# Minibinder design against an HTH marR-type domain-containing protein

Target, an HTH marR-type domain-containing protein: MTSERERFAVMHQFGRTYRAFLAAFEAYVGQPMPRWRILLALHDHEGGGLAQKQLAERLQMDPGALTRQLKVLEQLGWIARATDVRDNRLTNVSLSDAGLAVVLECMPRRVAFLNATLDGLPDELVHALSEALAAIETGLADAPAQLGTPIAEQAETR

Starting binder: MSKKERDERKKAIKERFKEFKKISKELVSDFDKSGSNKNMEEVVHLIDQLDSEFDEVEDMILFGFDDEEWLEEIEELLDHIEAKLKILKEQ

Co-folded model of the target and the binder:
Amino acid sequence: MTSERERFAVMHQFGRTYRAFLAAFEAYVGQPMPRWRILLALHDHEGGGLAQKQLAERLQMDPGALTRQLKVLEQLGWIARATDVRDNRLTNVSLSDAGLAVVLECMPRRVAFLNATLDGLPDELVHALSEALAAIETGLADAPAQLGTPIAEQAETR
Amino acid sequence: MSKKERDERKKAIKERFKEFKKISKELVSDFDKSGSNKNMEEVVHLIDQLDSEFDEVEDMILFGFDDEEWLEEIEELLDHIEAKLKILKEQ
Repeated sequence: MTSERERFAVMHQFGRTYRAFLAAFEAYVGQPMPRWRILLALHDHEGGGLAQKQLAERLQMDPGALTRQLKVLEQLGWIARATDVRDNRLTNVSLSDAGLAVVLECMPRRVAFLNATLDGLPDELVHALSEALAAIETGLADAPAQLGTPIAEQAETR
Repeated sequence: MSKKERDERKKAIKERFKEFKKISKELVSDFDKSGSNKNMEEVVHLIDQLDSEFDEVEDMILFGFDDEEWLEEIEELLDHIEAKLKILKEQ
């Protein structure tokens, strides 16, 4: 049975690997991951635009962080923001023609980057990693049964 | 390293983290309120990097290990955060 130290070391390594992945993604795909996630979500959305609140929820992104990223994208001319015609409390975000061009330019780079990242791994190792990650996700979803009420829901913050 | 030295080092780490987090929140709030477009892309990128680094330090503190390599890594991350906060403050 793996020790507590080994278990925490694995989770720390996971975080470091993910951060290295993000840095390499930016270098070889050409967009920081937060910006890319926004552009891709807008590209994949069918319809006029996404409400900014819906976009934050969909991406599980801090609303302040999203607002800052959207200001950058608007300054670059890659998105447009407009007040919703049905509800003036909502801001709709849509991809501009220039933003679409960026997405289409970066898509093949993303595919090549992912392939290069994984090509060095034997298939069985990739499958084992996928299975381990899925099991961890399932365990986190079951956490209330083992851990009880999350600390944040106990009405006190620290 | 003695237990006393380890405990003092861990305390200093937690105090640095708390102080830097407070400074970061103030600087980010000031930036959000300013409406400034000056160096916006660079500033937003810096804020994003800081958020990621704060999360990493917080996780390492919560894991609670205190061997030399673990504490050195935390301290190095805090040094990087401090440098970025100085840059952000100059914006």

All structures and binding effects here were computed, and would need experiments to confirm them.

## Around target P34, R68 and H12

The first step evaluated D48Y, and the resulting binder was predicted to bind more tightly than its parent, the starting design. In binder helix 2, D48 had only grazed target P34 and Q69, whereas the tyrosine rested against P34. An aromatic ring probably suited the nonpolar proline better than a short, charged side chain. Binder E73 also gained a salt bridge to target R16. This design became the parent.

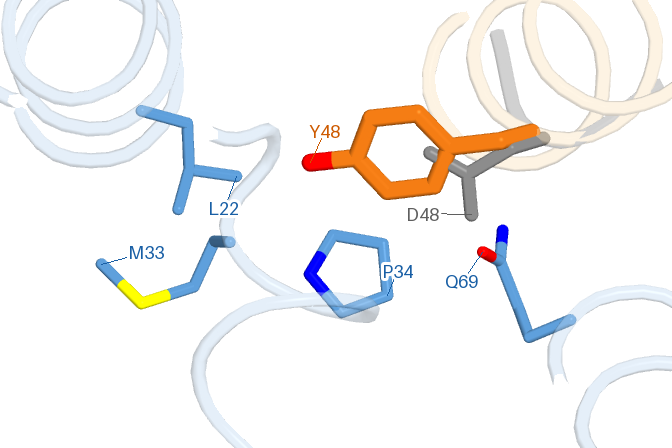
D48Y near target L22, M33, P34 and Q69, with the old side chain gray, the new one orange and target residues blue. Throughout, dashed lines are the polar contacts of just the one model drawn; the description keeps to bonds found in a majority of the models.

With F31Y+W70Y in place, the binder outperformed the parent in predicted affinity, and both changes were kept. Position 31, in helix 1, stayed against target R68, while the smaller ring at 70, in helix 3, only brushed target H12. Binder V44 reached target Q69, and binder D59 paired with target R19. However, binder F65, D67 and E73 lost their links to target F8, R5 and H12, respectively. This mixed exchange did not clearly explain the gain, and neither change was tested alone.

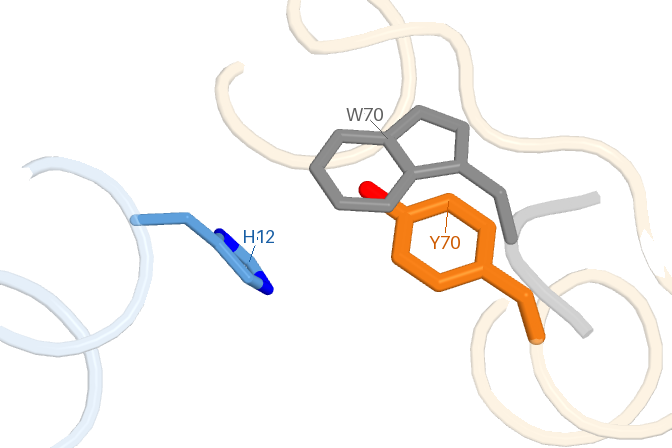
W70Y beside target H12.

Y48N brought a large drop in predicted affinity and was discarded. The parent's tyrosine had lain against target P34, but the asparagine variant could not be placed reliably on the target. Losing the ring plausibly mattered, although that did not explain why the similarly small D48 had been tolerated at the start.

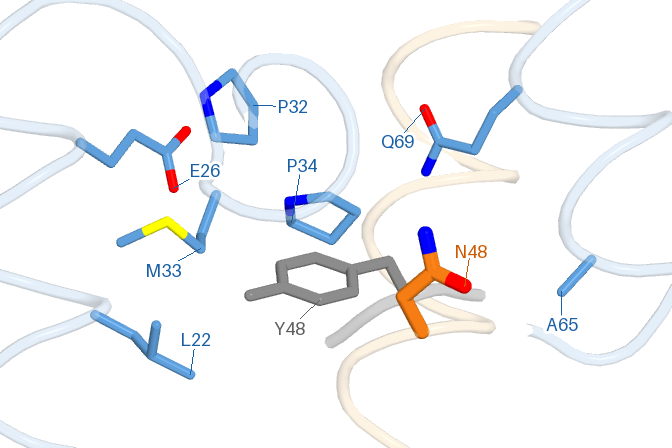
Y48N with target L22, E26, P32, M33, P34, A65 and Q69.

The binder was next modified through L77I, and its predicted affinity held about steady. Neither side chain at this helix 3 position kept a consistent hold on the target. Binder F65 returned to target F8 and binder D67 to target R5, without evident benefit. The parent was retained.

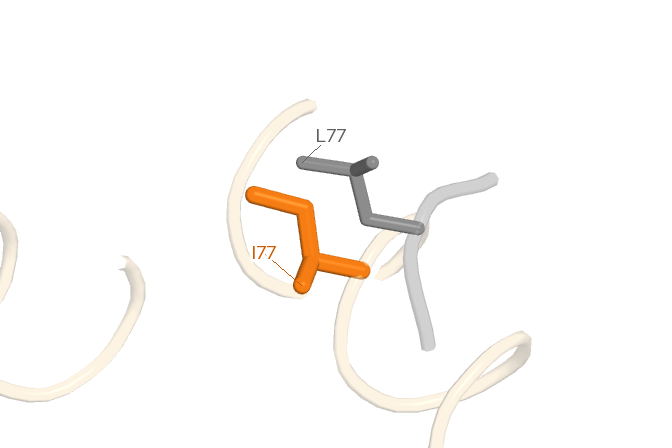
L77I, with no target residue near enough to be drawn.

Relative to the parent, I47Q+Y70D seemed to strongly disfavor complex formation in the model, and was rejected. In helix 2, I47 had leaned on target R68, which glutamine scarcely reached. Aspartate at 70 gave up the light contact with target H12, and binder Y31 also came away from R68. Arginine's hydrocarbon stem can support nonpolar side chains, so weaker packing there was a plausible cause, though the two changes were not separated.

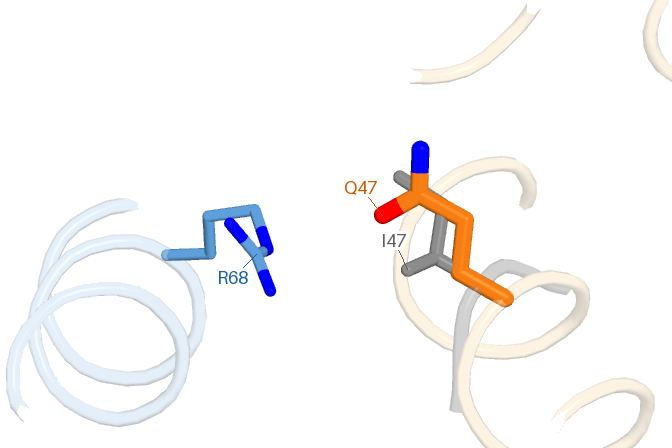
I47Q beside target R68.

## Along the target helix from R5 to R19

The next step evaluated Y31F+E56L+F63D+E73I, which gave a looser predicted binder than the parent and was dropped. Position 31 still met target R68. In helix 2, leucine at 56 stayed against target R19 but could not keep glutamate's salt bridge, and aspartate at 63 only skimmed target F8 and H12, where phenylalanine had nestled. Isoleucine at 73, in helix 3, lost the salt bridge to target R16. Binder F65 regained target F8, but the lost charge pairs and ring contacts probably outweighed this.

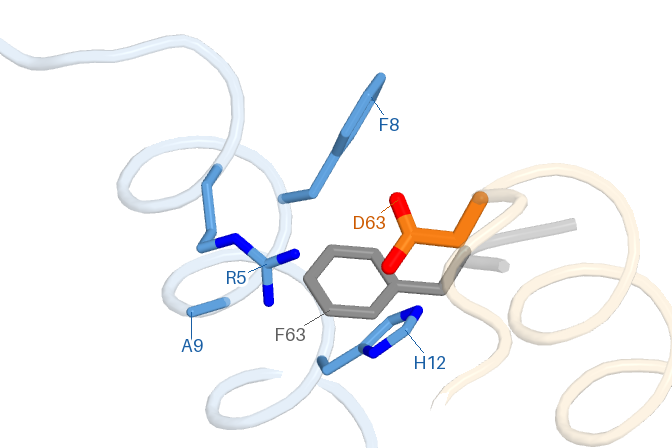
F63D with target R5, F8, A9 and H12.

With D67E in place, the binder roughly matched the parent in predicted affinity. The longer acid reached from the loop after helix 2 to form a salt bridge with target R5. Binder F65 gained target F8, while binder V44 lost target Q69. Exposed charge pairs often add little because water competes for them, which may have applied here. The parent stayed.

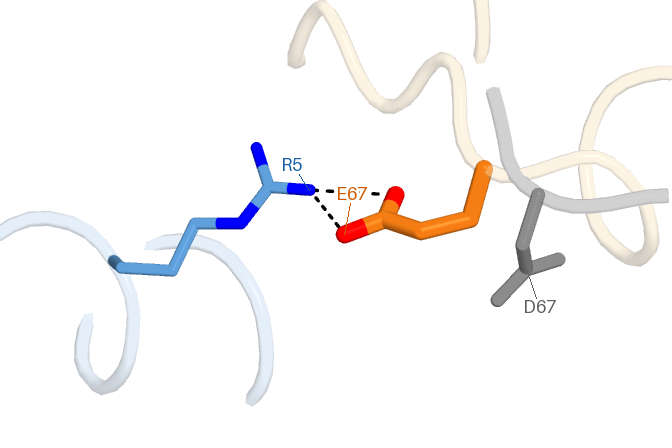
D67E beside target R5.

N37G+D59E left predicted affinity about level and was not adopted. Glycine removed a faint contact between the binder's first loop and target Q75. Glutamate at 59, in helix 2, preserved the salt bridge to target R19, and binder D67 paired with target R5. Little of the interface chemistry had changed.

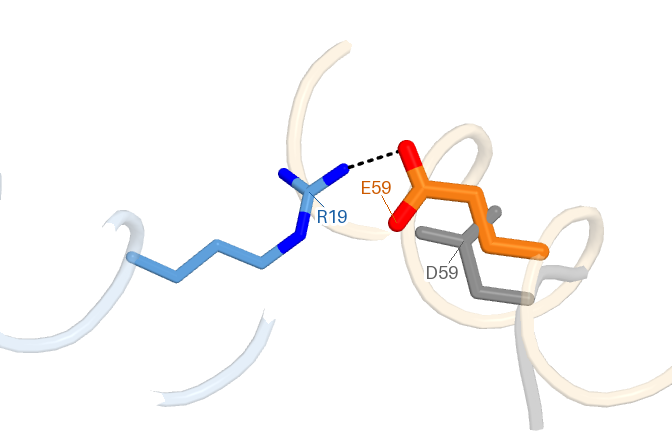
D59E beside target R19.

When the binder was modified through I47L+F65Y+Y70W+E73D, its predicted affinity fell sharply, so the parent was kept. Tyrosine at loop position 65 still lay against target R5, and tryptophan at 70 restored fuller contact with target H12. However, leucine at 47 hardly met target R68, and the shorter acid at 73 no longer bridged to target R16. These losses suggested that branching and reach mattered even between similar residues, though no single change could be blamed.

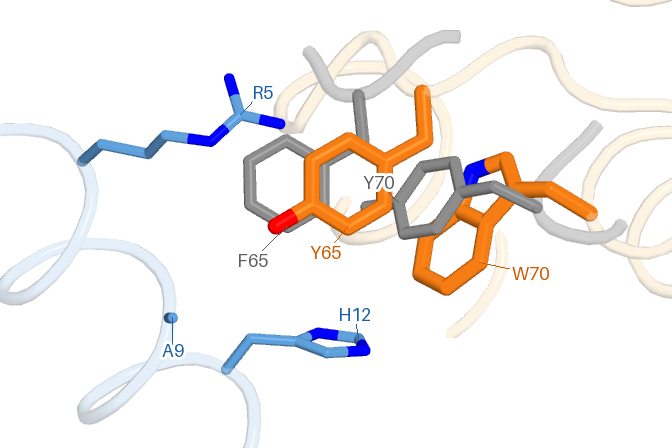
F65Y+Y70W with target R5, A9 and H12.

Relative to the parent, E56P appeared to strongly disfavor the modelled complex and was set aside. E56 had offered target R19 both packing and a salt bridge, and the variant had no dependable binding arrangement. Proline cannot donate a backbone hydrogen bond, so it probably distorted helix 2 as well as removing those interactions.

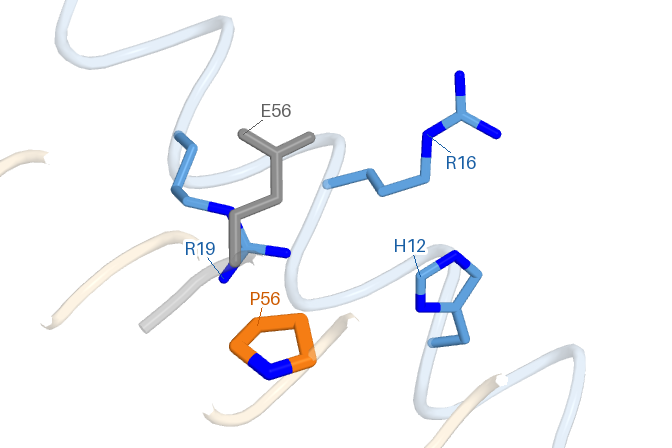
E56P laid onto the parent's pose, with target H12, R16 and R19.

E56F+F65L+D67E+L77I was evaluated next, and the result was a tighter predicted binder than the parent. Phenylalanine at 56 gave up the salt bridge to target R19 but spread across target H12, G15, R16 and R19. Glycine's lack of a side chain likely left room for the ring between the arginines. Binder L65 met target H12, where F65 had met R5. Binder E67 paired with target R5, and I77 stayed clear of the target.

Elsewhere, binder E73 gained a hydrogen bond to target H12, binder F63 left that histidine, and binder D59 lost its bridge to target R19. D67E and L77I had each been about neutral alone, which pointed toward 56, 65 or the combination as the source of the gain. All four changes were carried forward.

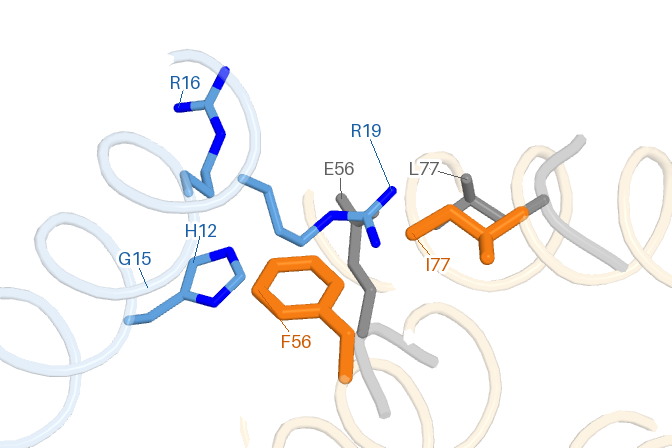
E56F+L77I with target H12, G15, R16 and R19.

## Around target R35 and V72

With E41L+I47A+L65S+E73K in place, the binder badly underperformed the parent in the prediction and was rejected. It could not be positioned with confidence, so only the old contacts offered clues. In helix 2, E41 had paired with target R35 and touched target V72. Alanine and serine shrank the side chains that had met target R68 and H12, respectively. Lysine at 73 put a positive charge where glutamate had engaged target H12 and R16. Any of these could have contributed.

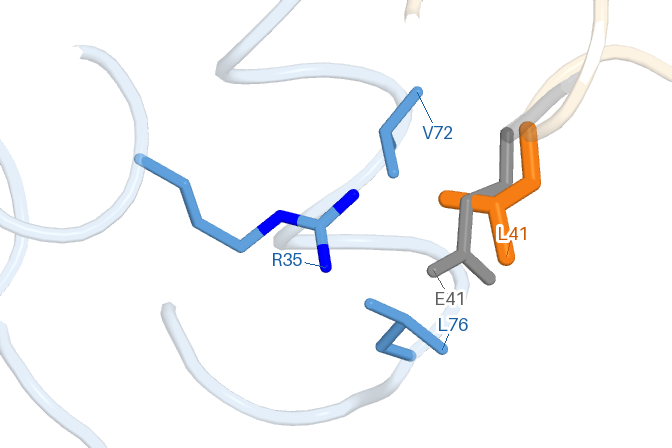
E41L with target R35, V72 and L76.

E41L alone lowered predicted affinity and was also discarded. Leucine lost the salt bridge and packing with target R35 and only brushed target V72 and L76. New contacts from binder F63 to target H12 and binder L65 to target F8 did not compensate. The acid therefore seemed to suit this site, while the smaller decline implied that the previous step's other changes had added to the harm.

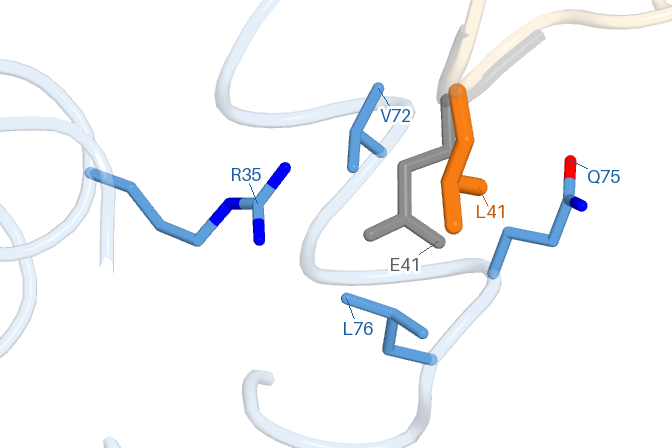
E41L with target R35, V72, Q75 and L76.

## Helix 2 from target M11 to K71

The binder was then modified through D59Y, and its predicted affinity rose. D59 had no stable partner in this parent. Tyrosine settled against target M11 and G15 and hydrogen-bonded to the M11 backbone, so its ring and hydroxyl both appeared useful. Binder E41, Y48 and I77 also gained target L76, P32 and R19, respectively, while binder F56 left target H12. This design became the parent.

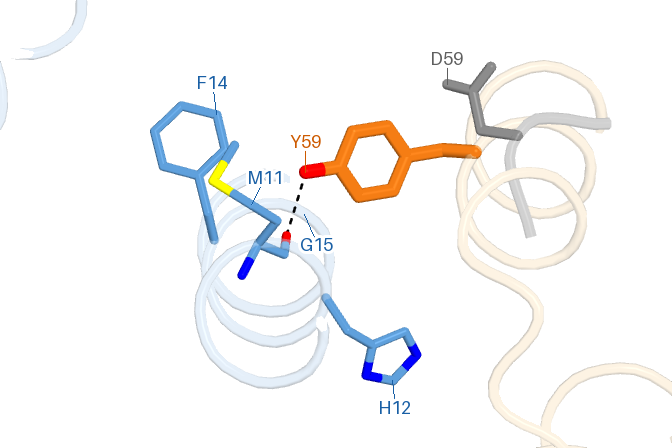
D59Y with target M11, H12, F14 and G15.

Relative to the parent, M60T seemed to leave modelled complex formation essentially unaffected, and was not kept. Threonine lay against target H12 as methionine had, suggesting that this contact did not need a long side chain. Binder Y48 lost target P32 at no clear cost.

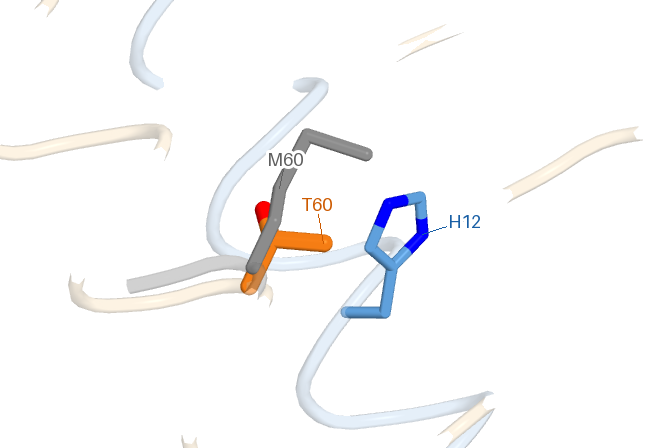
M60T beside target H12.

Evaluating M40E+Y48V+F63Y+I77E gave a much looser predicted binder than the parent, which was retained. In helix 2, M40 had spanned target K71, V72 and Q75, but glutamate kept only K71. Valine at 48 held target P34 but lost P32. Tyrosine at 63 preserved contact with target F8 and M11, and glutamate at 77 replaced packing against target R19 with a salt bridge. Reduced nonpolar coverage was a plausible cause, though the changes were not tested separately.

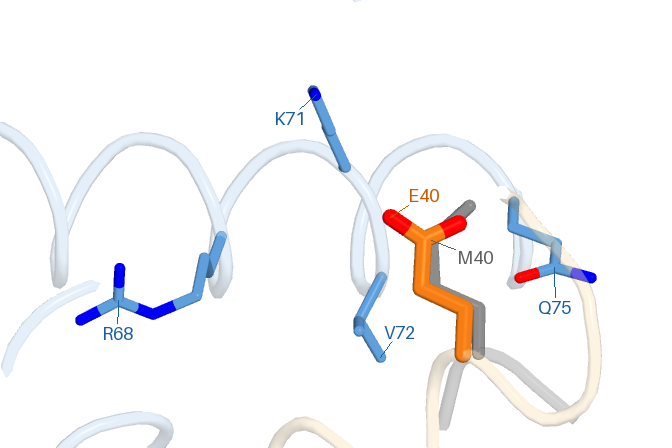
M40E with target R68, K71, V72 and Q75.

## The interface as a whole

The best design overall combined F31Y+D48Y+E56F+D59Y+F65L+D67E+W70Y+L77I. It was predicted to bind far better than the start, with a confidently modelled interface.

Final binder: MSKKERDERKKAIKERFKEFKKISKELVSDYDKSGSNKNMEEVVHLIYQLDSEFDFVEYMILFGLDEEEYLEEIEEILDHIEAKLKILKEQ

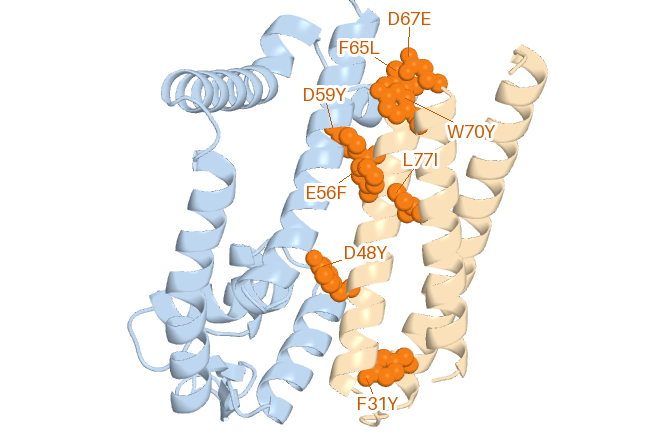
The final complex, with the target pale blue, the binder pale orange and side chains that differ from the start as orange spheres.

The predictions favored aromatic side chains along binder helix 2. The clearest cases, each isolated by a single change, were Y48 against target P32 and P34, and Y59 against target M11 and G15. Binder F56 over target G15, R16 and R19, and F63 against target F8 and M11, fitted the same pattern with less direct support.

Nonpolar packing by binder M40, V44 and I47 covered the target's R68 to Q75 stretch, with binder Y31 and D32 also engaging R68. Binder M60, L65 and Y70 surrounded target H12, and threonine served about as well at 60. Among the charge pairs, the predictions favored glutamate at binder 41 for target R35 and, less certainly, at 73 for target R16. Adding the bridge from binder 67 to target R5 made little difference.

The predictions argued against proline at binder 56, asparagine at 48 and leucine at 41. Replacing binder I47 or E73, or putting acids at 40, 63, 70 or 77, also accompanied weaker predicted binding, though always alongside other changes. Despite the target's many arginines, the modelled gains came mostly with better-placed rings rather than added negative charge.